# Mutating a minibinder against a TetR family regulator

The target is a TetR family transcriptional regulator C-terminal domain-containing protein from Pseudomonadota, and the binder is an 82-residue minibinder.

Target sequence: MKKTAERTVRPQGRGDAKRQRLVDIGTAIFTQKGFSSTGLDEIVQLAEVPKGSFYYYFPSKEDYAHAVIRNYAGYFAKKLDRTLGDERLTPLARLRAFADDATRGVLRYEFKRGCLVGNLGQEMASLEAEFRIVLLEVLDDWRRRFARCIDEAKAAGEIATSADSAALASFFWSAWEGAVLCAKLEESTRALDCVSTLFFEQMLRPAAPSSEPAAAPRGVRPSP

Starting design: GDDDDDDDDDLEELIEEYRFLMRMLKFIPDRNLTDEERELIRMFKGLEDNIDDDDNDEEDREAMREILAKLHQMIMEALIWF

A model of the two together, with the target as the first chain:
């Protein structure tokens, strides 16, 4: 009786759960194996659903991969919101905490996973324009979130107000994705540590303390 | 009216979702579970064990859904993390 009035909107019971399971499996597998190396039979076996159920939800592997990318991006955004929104830390400390946590993750998973956006970007960008566009949208969202946190660090007096937040965020993510690739190849966190050190210790310039000028270099004292 | 068939299907779906999440945990080495994840798993098992005792009323099912949503979020965040 009470469900008769909602004929145009159907409850999303078991069908939504099975669809989500397929997408969650793909999120785990594509990060490690990539798109081309992952077969549909493997996906449905791991999700414990019939292969016909796959095509009920997804017309193609490509449509499935788009859903996986969106699922990944959603979880990543939630994690960014918590990390970059942690008001117990200063904005600069939040950015450092992100990089430290990500470095621990690469080590924890023994360099076998990396970043889905970076991995699929390398695999798919030249092959499928639709994947390139979606992956770029995800990367741009991460850049904007970082830029906002850098702006907060500027407002808190942690870095110079002249800093170009959008450029710094874009640089960080380009360097970070490259360092994730290198970490996988080297089986070492060295590249990630290098990006973190250079970005946080050298590229993010501290705000000048009160009205004092930038510190005079040592050359002022010993040389003419 | 009430939908008794929906209540039984709803509980079975919660248990299926739990079992699915336990399979997803196989992508995460056991030593890497957080204390919070272990606690959520323990809490769900406690609610599941009590289903036959006093019923699977709406409060128990809502608690199970909240536990599963948190566990789902935490597992997926670990799986998408570098």
């Amino acid at each position: 009786m009470k469900k008769t009035a909602e004929r145009t909107v159907r409850p999303q019971g078991r069908g939504d759960a099975k669809r989500q399971r397929l997408v969650d499996i793909g999120t785990a597998i594509f990060t490690q194996k990539g798109f081309s190396s992952t077969g549909l039979d493997e996906i449905v076996q791991l999700a414990e659903v019939p292969k016909g159920s796959f095509y009920y939800y997804f017309p193609s592997k490509e449509d499935y991969a788009h859903a996986v990318i969106r699922n990944y991006a959603g979880y990543f955004a939630k994690k960014l919101d918590r990390t970059l929104g942690d008001e117990r830390l200063t904005p600069l400390a939040r950015l450092r905490a992100f990089a430290d946590d990500a470095t621990r993750g690469v080590l924890r998973y023994e360099f076998k996973r990396g970043c889905l956006v970076g991995n699929l970007g390398q695999e798919m960008a030249s092959l499928e324009a639709e994947f390139r566009i979606v992956l770029l949208e995800v990367l741009d969202d991460w850049r904007r979130r970082f830029a906002r946190c850098i702006d907060e660090a500027k407002a808190a007096g942690e870095i110079a107000t002249s800093a170009d937040s959008a450029a710094l965020a874009s640089f960080f993510w380009s360097a970070w994705e490259g360092a994730v690739l290198c970490a996988k190849l080297e089986e070492s966190t060295r590249a990630l540590d290098c990006v973190s050190t250079l970005f946080f210790e050298q590229m993010l310039r501290p705000a000048a303390p009160s009205s004092e000028p930038a510190a005079a270099p040592r050359g002022v004292r010993p040389s003419p | 009216g009430d939908d008794d068939d929906d209540d039984d299907d709803d509980l079975e779906e919660l248990i299926e979702e739990y079992r699915f999440l336990m399979r997803m945990l196989k992508f995460i080495p056991d030593r890497n579970l957080t204390d919070e994840e272990r606690e959520l798993i323990r809490m769900f098992k406690g609610l599941e064990d009590n289903i036959d005792d006093d019923d699977n009323d709406e409060e128990d099912r809502e608690a199970m859904r909240e536990i599963l949503a948190k566990l789902h979020q935490m597992i997926m965040e670990a799986l998408i993390w570098f």

Every structure and every effect on binding here is computed rather than measured.

The binder's first helix lays Phe20, Met24 and Phe27 around target Ile25, with salt bridges nearby. Its third helix crosses target Tyr75. Its tail, Ile80 to Phe82, tucks into a largely hydrophobic pocket that includes target Phe76, Phe98 and Trp176. Each round mutates the best design so far, called the parent sequence.

## Round 1

The mutations are Glu13His, Glu16Tyr, Leu79Gln and Trp81Asp. The glutamates pair with target Arg14 and Arg21, Leu79 touches target Ala28, and Trp81 lies against target Phe76, Phe98 and Asp101.

Following these mutations, the target is predicted to be bound less well than by the parent sequence. Both salt bridges disappear, while Gln79 hydrogen-bonds to the target backbone. Asp81 pairs with target Lys79 but sits near target Asp101, so lost aromatic packing and charge repulsion probably contribute.

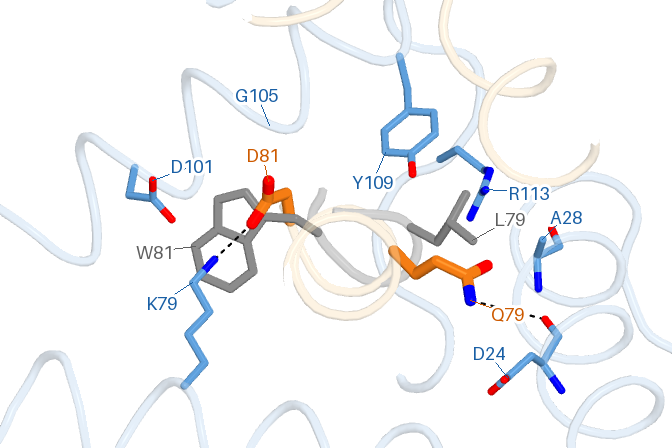
Trp81Asp and Leu79Gln, with old side chains in gray, new ones in orange, and target residues including Ala28, Lys79 and Asp101 in blue. The close-ups each come from a single predicted structure, whose polar contacts are dashed; the discussion ignores those that don't recur across predictions.

## Round 2

Asp10Glu, Phe20His, Asn32Glu and Gln73Glu come together. Phe20 rests on target Arg21, Asp24 and Ile25, and Gln73 on target Tyr75. The other two make little or no contact.

After these mutations, the binder shows a predicted gain in affinity and becomes the parent sequence. His20 keeps its packing and adds a hydrogen bond to target Asp24, while Glu73 adds a salt bridge to target Lys78. These may outweigh the polar contacts lost elsewhere.

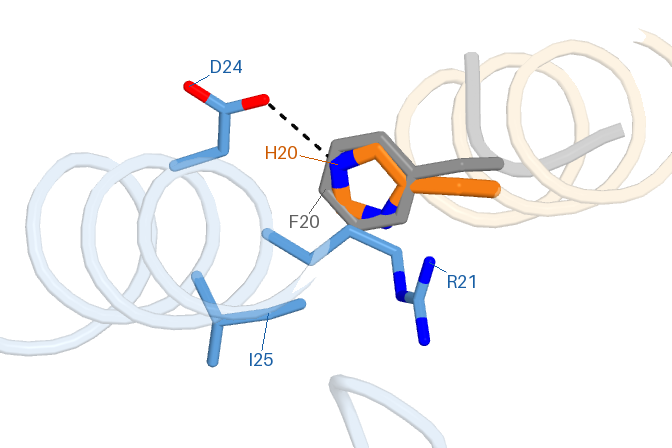
Phe20His beside target Arg21, Asp24 and Ile25.

## Round 3

This round tries Glu16Asp, His20Ala, Met76Ser and Ala78Leu. Glu16 lies near target Glu48, His20 and Met76 both contact target Asp24, and Ala78 grazes target Arg108 and Tyr109.

With these mutations, the binder is expected to bind far less strongly. No reliable pose emerges. Shortening His20 and Met76 plausibly strips packing from both contacting helices.

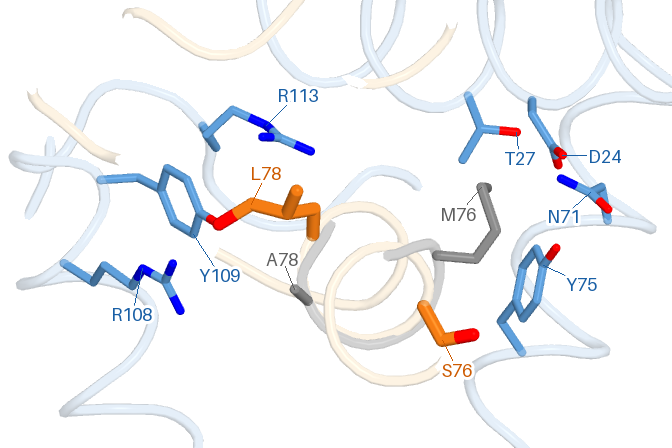
Met76Ser and Ala78Leu with target Asp24, Thr27, Tyr75 and Tyr109.

## Round 4

Pro29Ala and Ile80Val alter two loop residues. Pro29 touches target Arg108 and Tyr109, and Ile80 touches target Thr27, Tyr72, Tyr75 and Phe76.

Following this pair, the target is predicted to be bound about as well as by the parent sequence, which stays. Ala29 keeps both neighbors and Val80 keeps the aromatic ones, which may explain the tolerance.

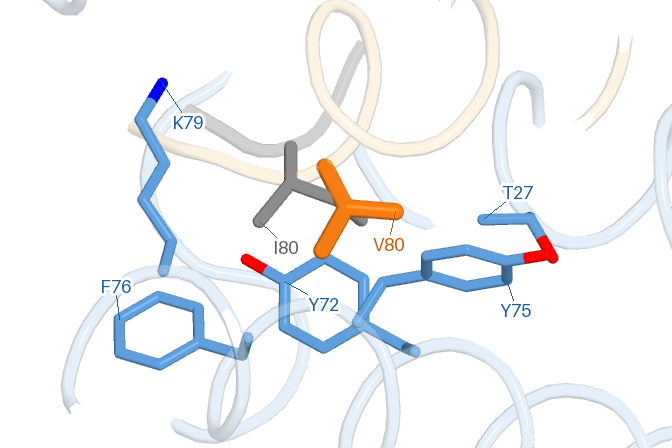
Ile80Val among target Thr27, Tyr72, Tyr75 and Phe76.

## Round 5

The mutations are Met24Glu and Ile28Val. Binder Met24 lies against target Asp24 and Ile25, while Ile28 only brushes target Tyr109.

After these mutations, the binder shows a large computed loss in affinity and cannot be placed with confidence. A carboxylate facing an aspartate and a hydrophobic side chain seems the likelier cause.

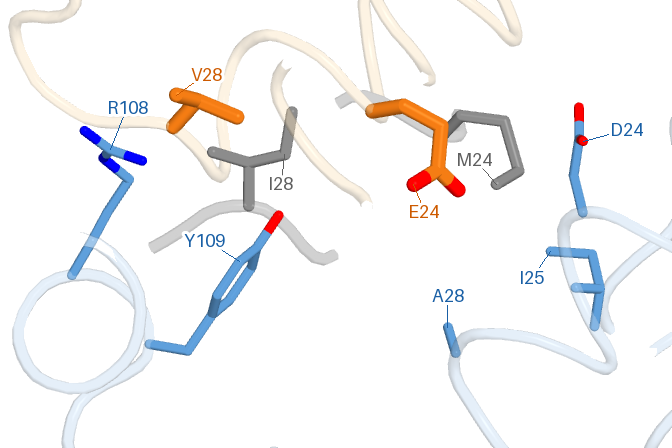
Met24Glu and Ile28Val with target Asp24, Ile25 and Tyr109.

## Round 6

This round combines Glu16Pro, Met24Gln, Ile28Lys and Phe82Trp. The first three sit by target Glu48, Ile25 and Tyr109, respectively. Phe82 reaches target Phe76, Trp173 and Trp176 in the pocket.

So mutated, the binder is predicted to bind far less strongly, and its pose is uncertain. Proline may disrupt the first helix, glutamine makes a packing site polar, and tryptophan may overfill the pocket, but these effects cannot be separated.

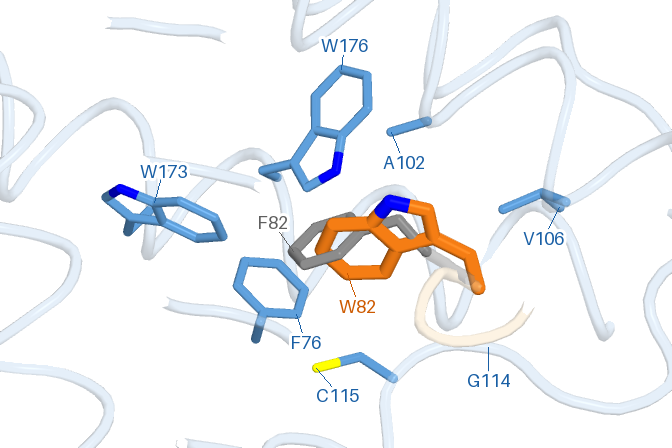
Phe82Trp with target Phe76, Val106, Trp173 and Trp176.

## Round 7

Glu10Arg and Glu13Lys reverse two charges on the first helix. Glu10 has no lasting contact, while Glu13 touches target Arg14 and Ala17.

Following these reversals, the target is expected to be bound about as well as before, and the parent sequence stays. Lys13 approaches the like-charged target Arg14, a cost perhaps offset by a salt bridge from binder Glu17 to target Arg21.

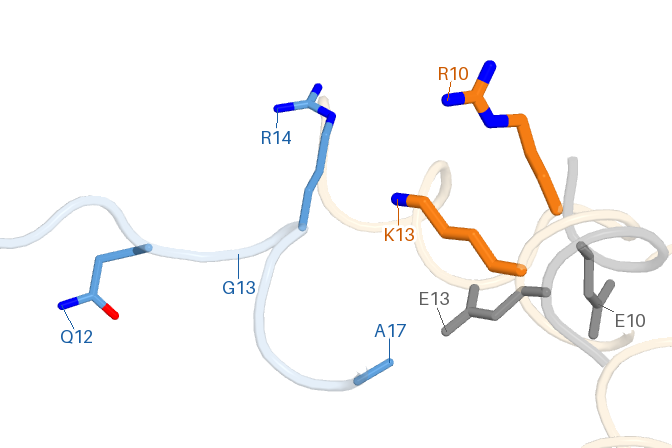
Glu13Lys and Glu10Arg with target Arg14 and Ala17.

## Round 8

Next come His20Tyr and Arg31Gln. His20 touches target Arg21 and Ile25 and hydrogen-bonds to target Asp24. Arg31, in a loop, has no regular partner.

After these mutations, predicted affinity falls sharply. Gln31 hydrogen-bonds to target Arg108, but Tyr20 retains only target Arg21, and binder Ile80 loses target Phe76. Since phenylalanine and histidine both fit position 20, tyrosine's added hydroxyl may be hard to accommodate.

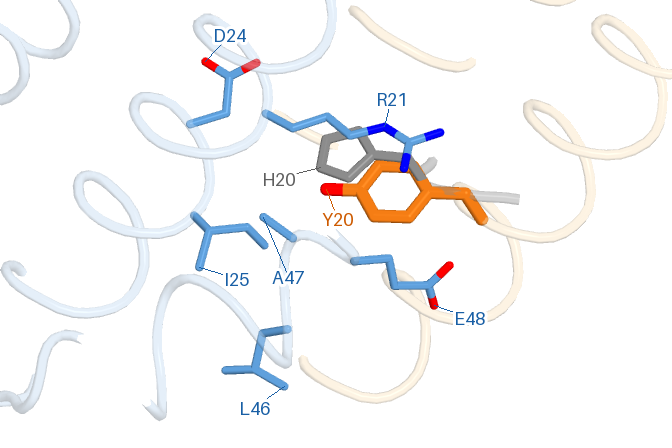
His20Tyr with target Arg21, Asp24 and Ile25.

## Round 9

The mutations are Met24Ile, Pro29Lys, Glu77Ile and Leu79Pro. Met24 touches target Asp24 and Ile25, and Glu77 pairs with target Arg82. Pro29 rests on target Tyr109, which also hydrogen-bonds to the backbone of binder Leu79.

With this set, the binder is predicted to bind less strongly. Ile24 keeps its packing, but Lys29 loses contact, Ile77 cannot form the salt bridge, and Pro79 lacks the hydrogen bond. Any of these losses could contribute.

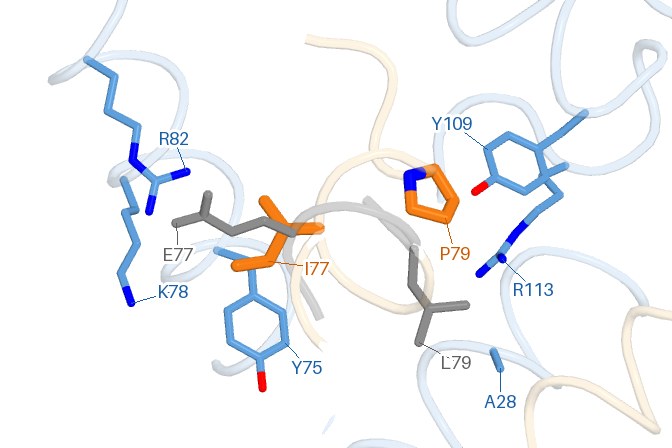
Glu77Ile and Leu79Pro with target Ala28, Tyr75, Arg82 and Tyr109.

## Round 10

Asp9Glu is paired with Ile80Val. Asp9, on the first helix, forms a salt bridge with target Arg14, and Ile80 touches target Thr27, Tyr72, Tyr75 and Phe76.

Following this pair, the target is predicted to be bound better, and this design becomes the parent sequence. Glu9 keeps the salt bridge and also packs against target Arg14, while Val80 holds the aromatic contacts. Ile80Val made little difference alongside Pro29Ala, hinting that the longer Glu9 helps, though neither mutation is tested alone.

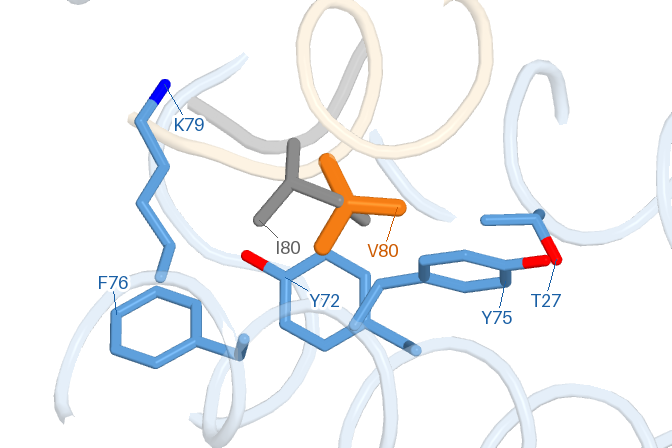
Ile80Val with target Tyr72, Tyr75, Phe76 and Lys79.

## Round 11

Asp7Ala and Lys70Arg alter residues on the first and third helices that make no persistent target contact.

After these mutations, computed affinity is about level with that of the parent sequence, which is kept. Neither new side chain engages the target, which probably explains why.

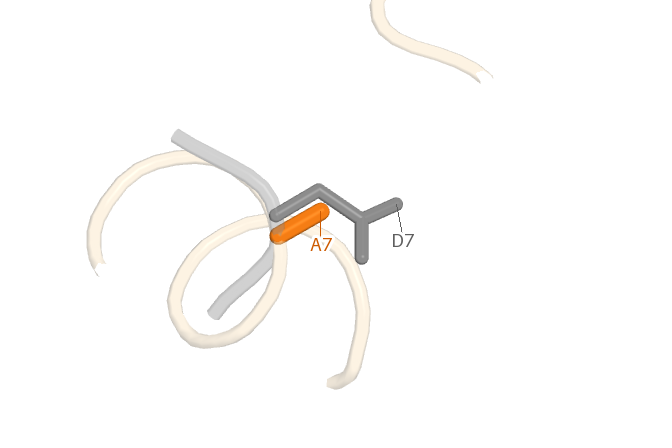
Asp7Ala, with no target residue close enough to draw.

## Round 12

This round tries Glu16Asp and Phe82Gln. Glu16 is near target Glu48, and Phe82 fills the pocket lined by target Phe76, Phe98, Trp173 and Trp176.

So mutated, the binder is expected to bind less strongly. Asp16 grazes target Arg21, and Gln82 only skims the pocket. Lost aromatic packing is the likelier cause.

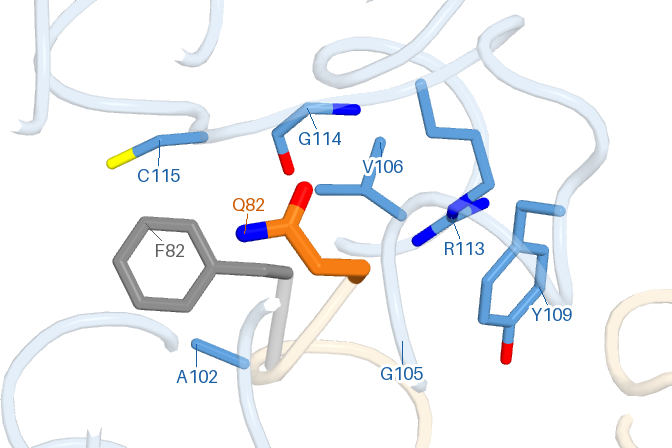
Phe82Gln with target Ala102, Val106, Gly114 and Cys115.

## Round 13

The mutations are Arg23Trp and Val80Ile. Arg23, on the first helix, pairs with target Glu48, and Val80 sits against target Tyr72, Tyr75 and Phe76.

Following this pair, the target is predicted to be bound far less well. Trp23 trades the salt bridge for contact with target Leu46, and binder Phe27 loses target Ile25. Ile80 packs much as it did in earlier parent sequences, so suspicion falls mainly on Trp23.

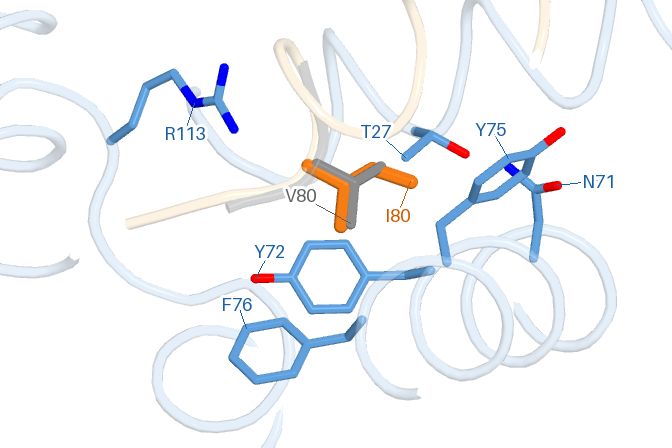
Val80Ile with target Thr27, Tyr72, Tyr75 and Phe76.

## Round 14

Glu77Arg and Phe82Lys introduce positive charges. Glu77 pairs with target Arg82, and Phe82 occupies the hydrophobic pocket.

After these mutations, the binder shows a predicted loss in affinity. Arg77 loses the salt bridge, and Lys82 makes only a backbone hydrogen bond to target Arg113. Positive charge probably suits neither the basic patch nor the nonpolar pocket.

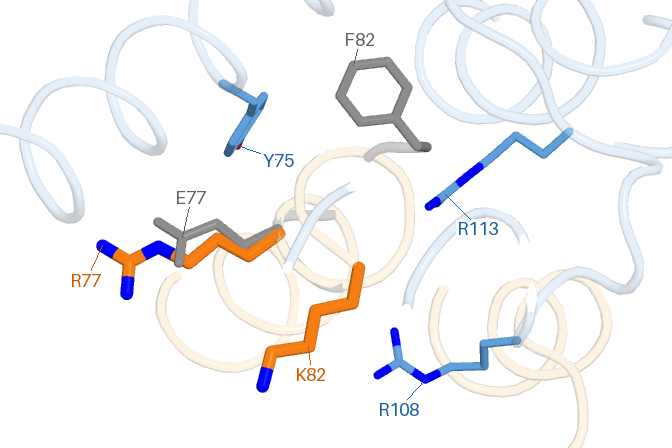
Phe82Lys and Glu77Arg with target Tyr75, Arg108 and Arg113, the old binder overlaid on the new pose.

## Round 15

Glu16Tyr and Glu17Ile replace two acids on the first helix. Glu16 lies near target Glu48, and Glu17 has no stable partner.

With these mutations, the binder is predicted to bind about as strongly, and the parent sequence stays. Tyr16 brushes target Arg21 and Glu48, and Ile17 touches target Ala17, contacts perhaps too peripheral to matter.

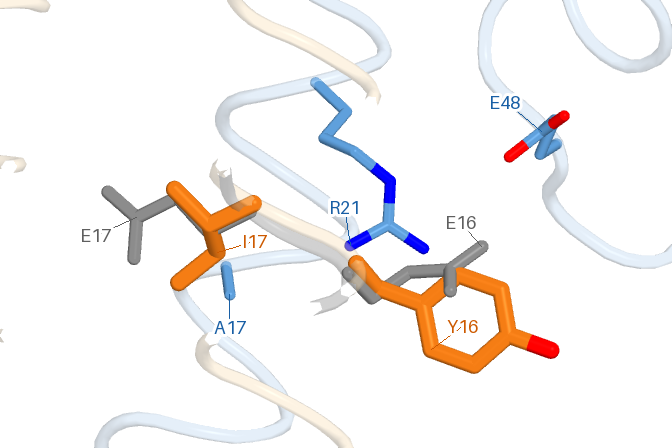
Glu16Tyr and Glu17Ile with target Ala17, Arg21 and Glu48.

## The final design

The best design comes from round 10 and carries Asp9Glu, Asp10Glu, Phe20His, Asn32Glu, Gln73Glu and Ile80Val. It is predicted to bind better than the starting design, with a confidently modelled interface.

Final sequence: GDDDDDDDEELEELIEEYRHLMRMLKFIPDRELTDEERELIRMFKGLEDNIDDDDNDEEDREAMREILAKLHEMIMEALVWF

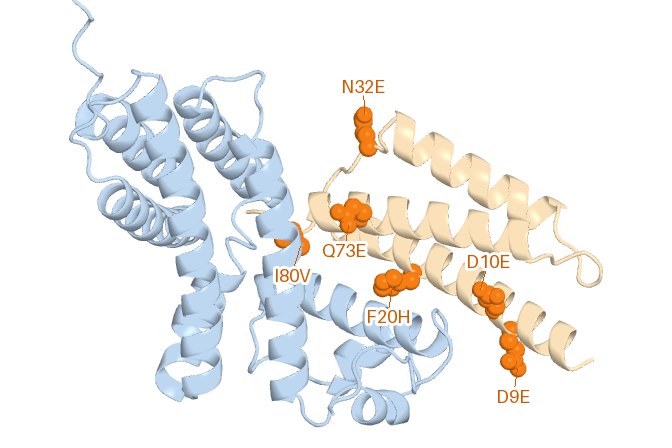
The final complex, with the target in pale blue, the binder in pale orange, and side chains that differ from the start as orange spheres.

## What this target wants

The predictions favor a hydrophobic binder tail, with Trp81 and Phe82 in the pocket and valine or isoleucine at position 80. On the first helix, they favor His20 bonding to target Asp24, nonpolar Met24 and Phe27 over target Ile25, and Glu9 and Arg23 pairing with target Arg14 and Glu48. On the third, they favor Met76 against target Tyr75, and acids at positions 73 and 77 facing target Lys78 and Arg82.

Binder positions 7, 10, 13, 17 and 70 appear tolerant. The predictions disfavor designs with polar or charged replacements at 24, 81 or 82, alanine or tyrosine at 20, tryptophan at 23, or no acid at 77. Because every round combines mutations, each of these preferences remains an inference.